Interviewer: What is the target, and where is the site?

Designer: It is an archaeal DUF192 domain-containing protein, possibly just one domain of it. The site spans loops, strands and a short helix, and is rich in lysine.

Interviewer: The target sequence is: MIQNKTKNKILTDESKLLSNPWEQSKGLMFSKKKGDYGLIFDFGKERQVSLHMFFVFYSIDVLFLDSNKKVVDMKQGFKPFTTYTAKKRVKYVLELPNKVISLTNTSLGDLISIK

The starting antibody Fv is: VH: QVKLVQSGAEVKKPGASVKVSCKASGYTSSRPIYAWVRQAPGQGLEWIGEILSSRGLTNYAQKFQGRATMTADTSTSTVYMELSSLRSEDTAVYYCARQNEYHNGITVWGQGTTVTVSS VL: DIQMTQSPSSLSASVGDRVTITCQASQDIDNDLNWYQQKPGKAPKLLIYYASNLQSGVPSRFSGSGSGTDYTFTISSLQPEDIATYYCQQTYSKYYTFGGGTKVEIK

The predicted pose of the binder on its target:
Amino acid sequence: MIQNKTKNKILTDESKLLSNPWEQSKGLMFSKKKGDYGLIFDFGKERQVSLHMFFVFYSIDVLFLDSNKKVVDMKQGFKPFTTYTAKKRVKYVLELPNKVISLTNTSLGDLISIK
Amino acid sequence: QVKLVQSGAEVKKPGASVKVSCKASGYTSSRPIYAWVRQAPGQGLEWIGEILSSRGLTNYAQKFQGRATMTADTSTSTVYMELSSLRSEDTAVYYCARQNEYHNGITVWGQGTTVTVSS
Amino acid sequence: DIQMTQSPSSLSASVGDRVTITCQASQDIDNDLNWYQQKPGKAPKLLIYYASNLQSGVPSRFSGSGSGTDYTFTISSLQPEDIATYYCQQTYSKYYTFGGGTKVEIK
Repeated sequence: MIQNKTKNKILTDESKLLSNPWEQSKGLMFSKKKGDYGLIFDFGKERQVSLHMFFVFYSIDVLFLDSNKKVVDMKQGFKPFTTYTAKKRVKYVLELPNKVISLTNTSLGDLISIK
Repeated sequence: QVKLVQSGAEVKKPGASVKVSCKASGYTSSRPIYAWVRQAPGQGLEWIGEILSSRGLTNYAQKFQGRATMTADTSTSTVYMELSSLRSEDTAVYYCARQNEYHNGITVWGQGTTVTVSS
Repeated sequence: DIQMTQSPSSLSASVGDRVTITCQASQDIDNDLNWYQQKPGKAPKLLIYYASNLQSGVPSRFSGSGSGTDYTFTISSLQPEDIATYYCQQTYSKYYTFGGGTKVEIK
């Protein structure tokens, strides 16, 4: 479960933690859209992060979190076959279903629980 | 393919409320997003809002915030839109619609429900 | 809210003519733009999504282009069955908005 604690909203019911480099490299590539679940990328420390959507065939929402799990950047409607570089250094990236950010009113500065 | 069937035409007086239903059949998604769009006679399309029916999460256009209420009954695959404090300017055809999960464009439309507000 | 300024509001053209309709957004919408066709008494029909992608089953004479704030919809060779009102719609923001529409008629 991924939850926006600040807004008291569930972002996804299910989640998968990707902490090793292989899982992080694969991400959502060649996957079919799966219901209400998210991917959690844990990089171990704050770093500069760039994402790609090559071979991902549906749009997603993305949250970028600092080491305190505070939202420091967001990408809504991240399209297939595009890239995005986070505007801040981050420890976590959350790949969420399309429209989750807008439908939960998630904003910069919100605090996220990832368990 | 999903098919959307809406409730019948309504005639209302100013100040009343109207509740339009939209029943989906043929296909289900784990994350269905429905939009409501209206069109006044001789006028353009106006987006009212959207609902993620599986979780009851909504977004309303700022113009309709506080007057529009969207709800869902997942057991019957039905979504509802209620518009309160009706005025003559609310006379329109009201469409329910299904947003595509990949690009948010509307690929399926209901037949429309005519709502007439007259004194 | 993001305003969509669509022009012209109406036009008249001959069968076989190239028809061009424009939409201008009040801010950059990152190609989150759809085009719809609506015939009288009917619900709208999606033609183009993401500014330039043709919806399945839509004839190839329809196309879209543009980026940023400026978007264009084109009918390469107008047919009699293309008499309709055409609308753009942005889906970039939380609150979607349509353009005012363009009524297309045959001379």

How should we read the results?

Designer: All structures and binding changes here are computed, not observed. H: and L: mark the heavy and light chains, numbered sequentially, and unprefixed residues are the target's. Each step is made on the incumbent, the best design so far, and compared with it.

Interviewer: We begin with L:p.Asp30Glu + L:p.Lys94Tyr. What do the old residues touch?

Designer: L:Asp30 in CDR-L1 forms salt bridges with Lys75 and Lys79, and L:Lys94 in CDR-L3 contacts Ser102 and Asn105. Predicted affinity is about unchanged, so the start stays. The tyrosine reaches further, to Gln76, Ile101 and Thr106, but the glutamate loses the Lys79 bridge. The effects may cancel.

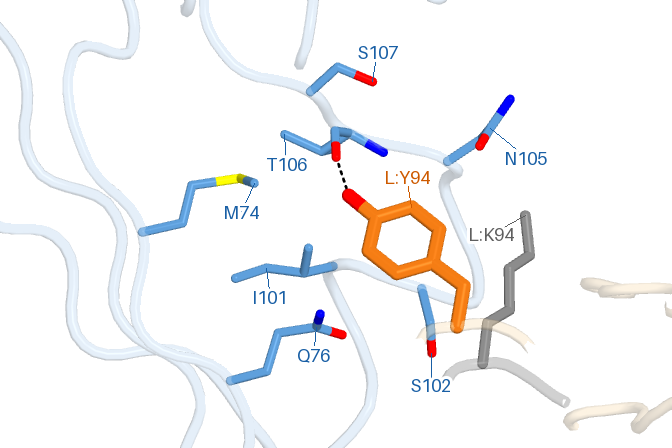
L:p.Lys94Tyr near Gln76, Ile101, Ser102 and Asn105, with the old side chain gray, the new one orange and target residues blue. Only one of the repeated predictions is pictured each time, with dashes for its possible hydrogen bonds; the text counts only contacts that most of the models share.

Interviewer: What about H:p.Glu101Pro + L:p.Asp30His?

Designer: H:Glu101 in CDR-H3 pairs with Lys33, as L:Asp30 does with its lysines. The variant ranks worse. Proline keeps just a backbone hydrogen bond to Asn98, and histidine only grazes Lys79. Removing acids from a basic surface is the likely cost.

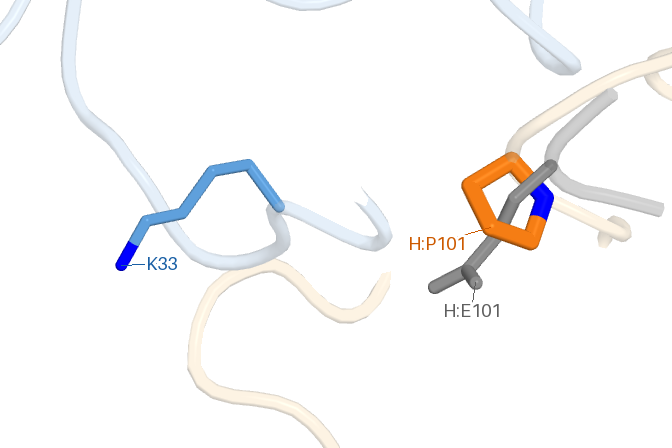
H:p.Glu101Pro beside Lys33.

Interviewer: And H:p.Leu57Asp + H:p.Tyr102Ser?

Designer: H:Leu57 in CDR-H2 rests on Leu103, while H:Tyr102 in CDR-H3 lies against Phe57 and Tyr58. This is a predicted gain and becomes the incumbent. The aspartate still touches Leu103 and adds a salt bridge to Lys9. The serine gives up Phe57 but adds a backbone-to-backbone hydrogen bond with Ser59, perhaps because a small residue lets the loop approach. Either could be responsible.

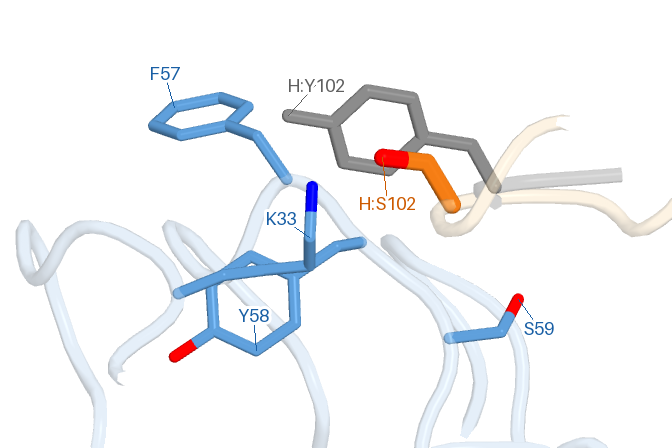
H:p.Tyr102Ser with Lys33, Phe57, Tyr58 and Ser59.

Interviewer: How does H:p.Asp57Lys + H:p.Asn59Ser fare?

Designer: Both old residues touch Leu103, and H:Asp57 holds Lys9. The variant scores far below the incumbent, with no reliable placement on the target. Lysine facing Lys9 would plausibly repel, though the serine may contribute.

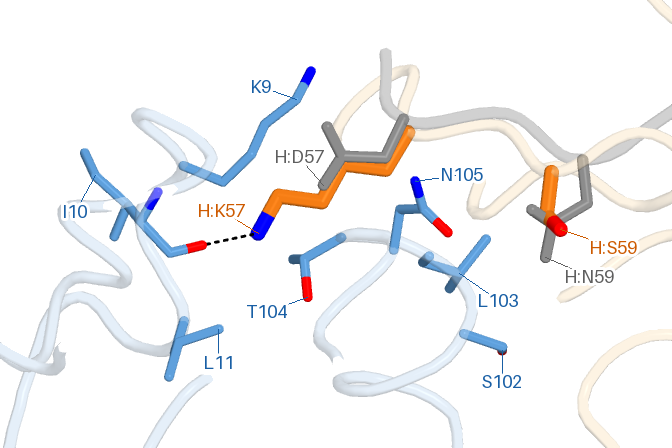
H:p.Asp57Lys + H:p.Asn59Ser near Lys9, Ser102 and Leu103.

Interviewer: Next is H:p.Ile33Val + H:p.Ser102Tyr.

Designer: H:Ile33 in CDR-H1 packs against Lys99 and Leu103, and H:Ser102 bonds to Ser59. Predicted affinity decreases. The shorter valine hardly reaches Leu103, and the restored tyrosine contacts Lys33 and Tyr58 but loses the Ser59 bonds. Both could loosen the fit.

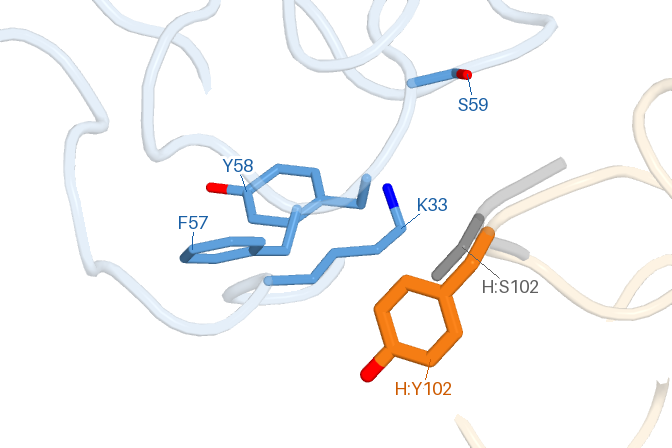
H:p.Ser102Tyr with Lys33, Tyr58 and Ser59.

Interviewer: What happens with H:p.Asp57Glu + H:p.Ser102Arg?

Designer: These positions hold Lys9 and Ser59, respectively. The predicted effect is negative. Arginine keeps the Ser59 bonds and adds one to the Phe57 backbone, while glutamate loses Lys9 despite its charge. Acid length may matter, or the added positive charge may be unwelcome.

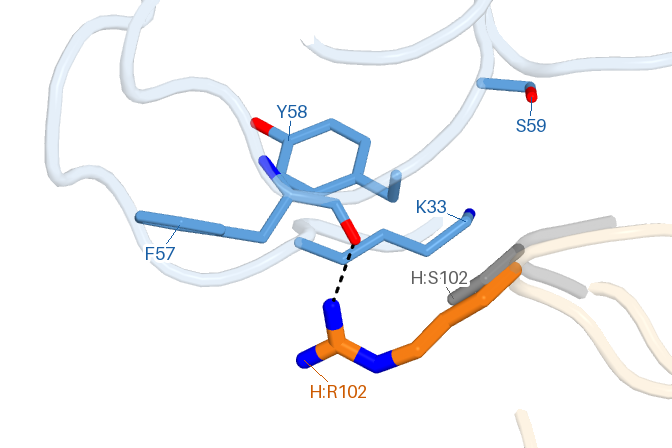
H:p.Ser102Arg with Phe57, Tyr58 and Ser59.

Interviewer: And H:p.Arg31His + H:p.Leu52Ile?

Designer: H:Arg31 in CDR-H1 pairs with Asp36, bonds to the Asn98 backbone and lies against Gly35 and Pro97. H:Leu52 in CDR-H2 just brushes Leu103. The predicted loss is large, and the modelled pose becomes uncertain. Losing arginine's contacts could hurt, or branched isoleucine could disturb its loop, but I cannot separate them.

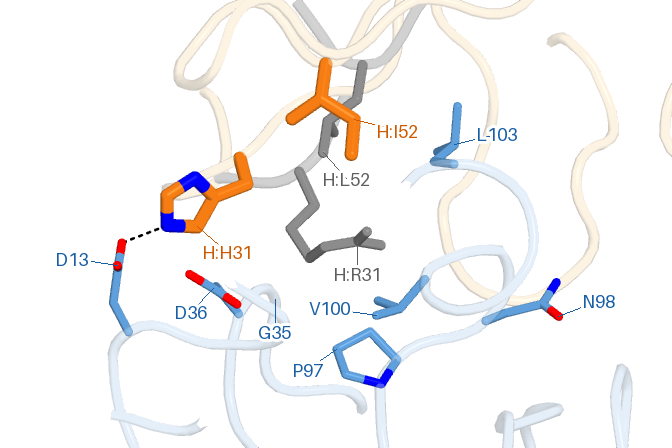
H:p.Arg31His + H:p.Leu52Ile near Asp36, Pro97, Asn98 and Leu103.

Interviewer: Then H:p.Arg31Tyr + L:p.Tyr50Arg?

Designer: H:Arg31 has those same contacts, and L:Tyr50 in CDR-L2 bonds to Ser59 and leans on Lys79. The variant ranks about level and is not kept. The new tyrosine covers Gly35, Asp36, Pro97 and Val100, and the new arginine touches Pro80. Packing may make up for the lost polar contacts, so the Asp36 bridge from this position looks dispensable.

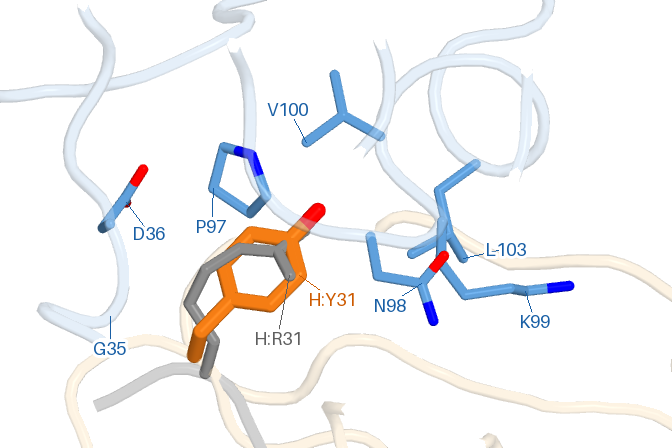
H:p.Arg31Tyr with Gly35, Asp36, Pro97 and Val100.

Interviewer: What of H:p.Gln99Leu + L:p.Tyr50Phe + L:p.Lys94Arg?

Designer: H:Gln99 in CDR-H3 scarcely meets Lys99, L:Tyr50 contacts Ser59 and Lys79, and L:Lys94 bonds to Asn105. The trio scores above the incumbent and replaces it. Leucine packs against Lys99, whose long hydrocarbon stem suits a nonpolar neighbour. Phenylalanine keeps Lys79 without the Ser59 bond. Arginine keeps Asn105 and also bonds to the Ser102 backbone. Closer packing and extra hydrogen bonding may share the credit.

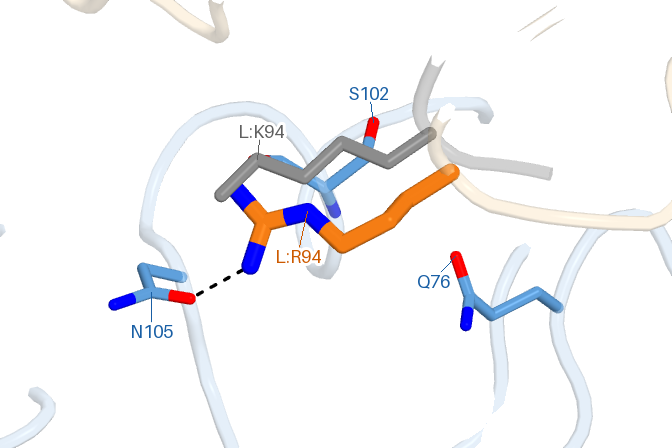
L:p.Lys94Arg with Gln76, Ser102 and Asn105.

Interviewer: How about H:p.Glu50Gln + H:p.Arg55Leu + H:p.Ser102Gly?

Designer: In CDR-H2, H:Glu50 pairs with Lys99, and H:Arg55 with Asp13 and Asp36. H:Ser102 holds Ser59. Predicted affinity decreases sharply, and no trustworthy pose emerges. Removing both charges probably undoes those pairings, and glycine may slacken CDR-H3.

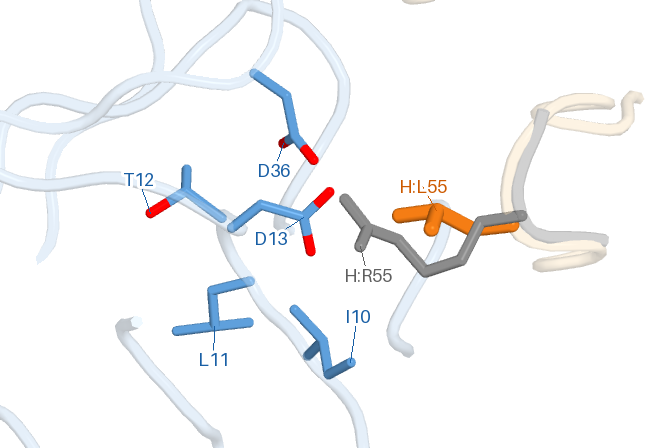
H:p.Arg55Leu, laid onto the earlier design's pose, near Ile10, Asp13 and Asp36.

Interviewer: And L:p.Asp32Gly + L:p.Phe50Val?

Designer: Both old residues engage Lys79, L:Asp32 in CDR-L1 by a salt bridge and L:Phe50 by packing. This ranks far worse. Valine still touches the lysine, but glycine barely does, and L:Arg94 loses its bond to Ser102. Lys79 appears to need its acid, a broad neighbour, or both.

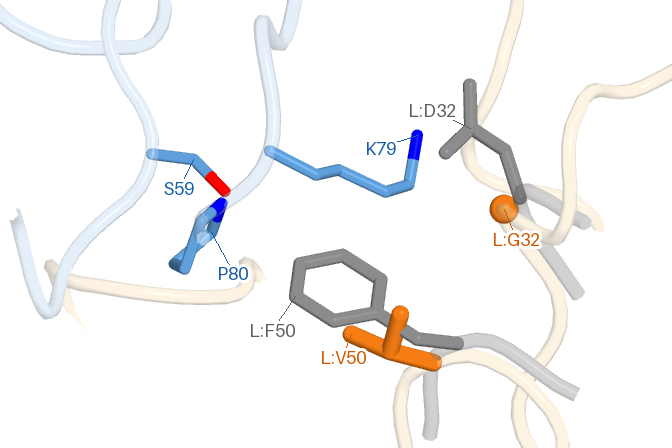
L:p.Asp32Gly + L:p.Phe50Val with Ser59, Lys79 and Pro80.

Interviewer: What does H:p.Arg31Tyr + L:p.Tyr96Trp do?

Designer: H:Arg31 now contacts Pro97 and the Asn98 backbone, and L:Tyr96 in CDR-L3 bonds to and packs against Lys99. The predicted effect is roughly neutral, so the incumbent stands. The new tyrosine covers Gly35, Asp36 and Pro97, and tryptophan touches Lys99 without the bond. Packing again seems an adequate replacement.

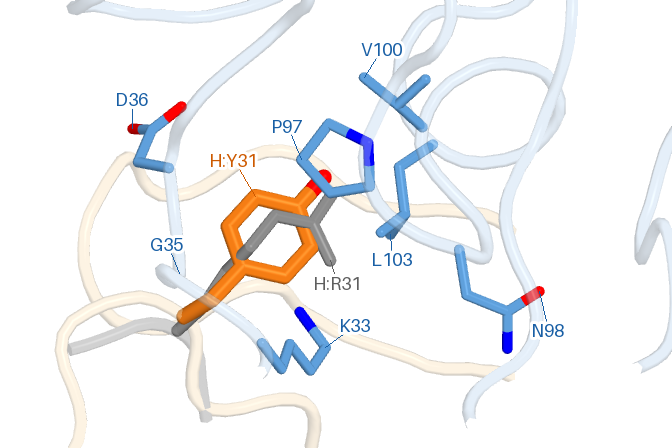
H:p.Arg31Tyr with Gly35, Asp36, Pro97 and Asn98.

Interviewer: And H:p.Arg31Met + H:p.Glu101Arg?

Designer: H:Arg31 meets Pro97 and Asn98, while H:Glu101 pairs with Lys33. The result is a predicted loss. Methionine touches Gly35 and Asp36 instead, and the new arginine bonds to Asn98 but leaves Lys33. Charge reversal is a likely cause, consistent with the proline variant, although neither was tested alone.

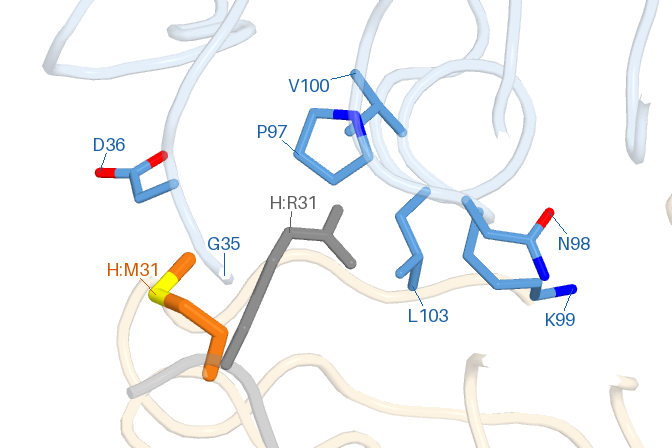
H:p.Arg31Met with Gly35, Asp36, Pro97 and Asn98.

Interviewer: Now L:p.Phe50Trp + L:p.Tyr96Thr?

Designer: L:Phe50 lies against Lys79, and L:Tyr96 bonds to Lys99. Predicted affinity increases, making this the incumbent. The larger ring covers Pro80 as well as Lys79, and H:Asn104 gains packing against Asn98. Threonine makes no lasting target contact. The broader ring may drive the gain, while the bond to Lys99 seems expendable.

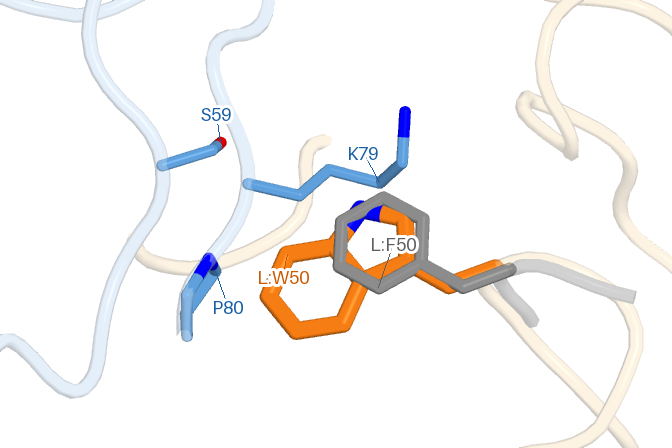
L:p.Phe50Trp with Ser59, Lys79 and Pro80.

Interviewer: What about H:p.Ser30His + H:p.Thr58Val?

Designer: H:Ser30 in CDR-H1 skims Gly35 and Asp36, and H:Thr58 in CDR-H2 skims Leu103. The variant scores about the same and is not kept. Both new residues remain marginal contacts, which probably explains it.

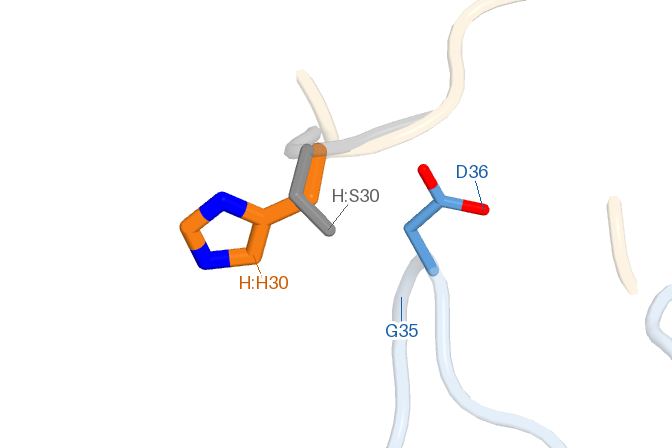
H:p.Ser30His beside Gly35 and Asp36.

Interviewer: Which design is best overall?

Designer: The one with H:p.Leu57Asp + H:p.Gln99Leu + H:p.Tyr102Ser + L:p.Trp50 in place of the starting tyrosine, plus L:p.Lys94Arg + L:p.Tyr96Thr. It ranks far better than the start, with a confidently predicted interface.

Its sequence is: VH: QVKLVQSGAEVKKPGASVKVSCKASGYTSSRPIYAWVRQAPGQGLEWIGEILSSRGDTNYAQKFQGRATMTADTSTSTVYMELSSLRSEDTAVYYCARLNESHNGITVWGQGTTVTVSS VL: DIQMTQSPSSLSASVGDRVTITCQASQDIDNDLNWYQQKPGKAPKLLIYWASNLQSGVPSRFSGSGSGTDYTFTISSLQPEDIATYYCQQTYSRYTTFGGGTKVEIK

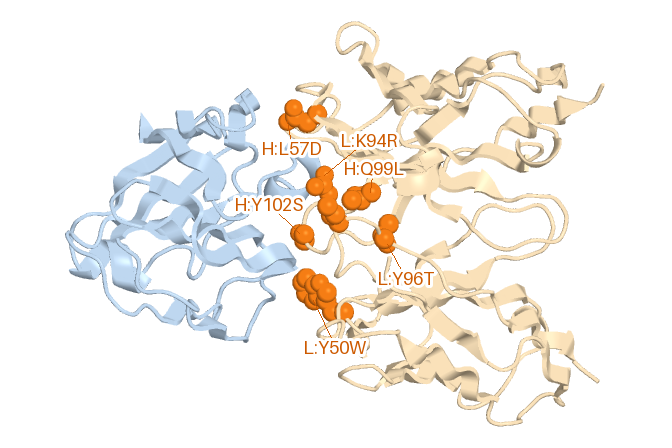
The whole final complex, target pale blue and binder pale orange, with side chains that differ from the start as orange spheres.

Interviewer: So what does this target want?

Designer: The predictions favor acids facing its lysines: H:Asp57 at Lys9, H:Glu50 at Lys99, and L:Asp30 and L:Asp32 around Lys75 and Lys79. They also favor keeping H:Glu101 by Lys33, although it only packs there in the final model. Arginine fits at H:55, facing Asp13 and Asp36, and at L:94, bonding to Ser102 and Asn105.

For packing, they favor H:Ile33 and H:Leu99 against Lys99 and a broad aromatic at L:50 over Lys79 and Pro80. Serine suits H:102, where the backbone meets Ser59. H:31 accepts arginine or tyrosine, and L:96 needs no steady contact.

The designs predicted to fare worst reverse or remove paired charges, shrink the residues around Lys79, or combine histidine at H:31 with isoleucine at H:52. Avoid those, remembering that every substitution was judged alongside others.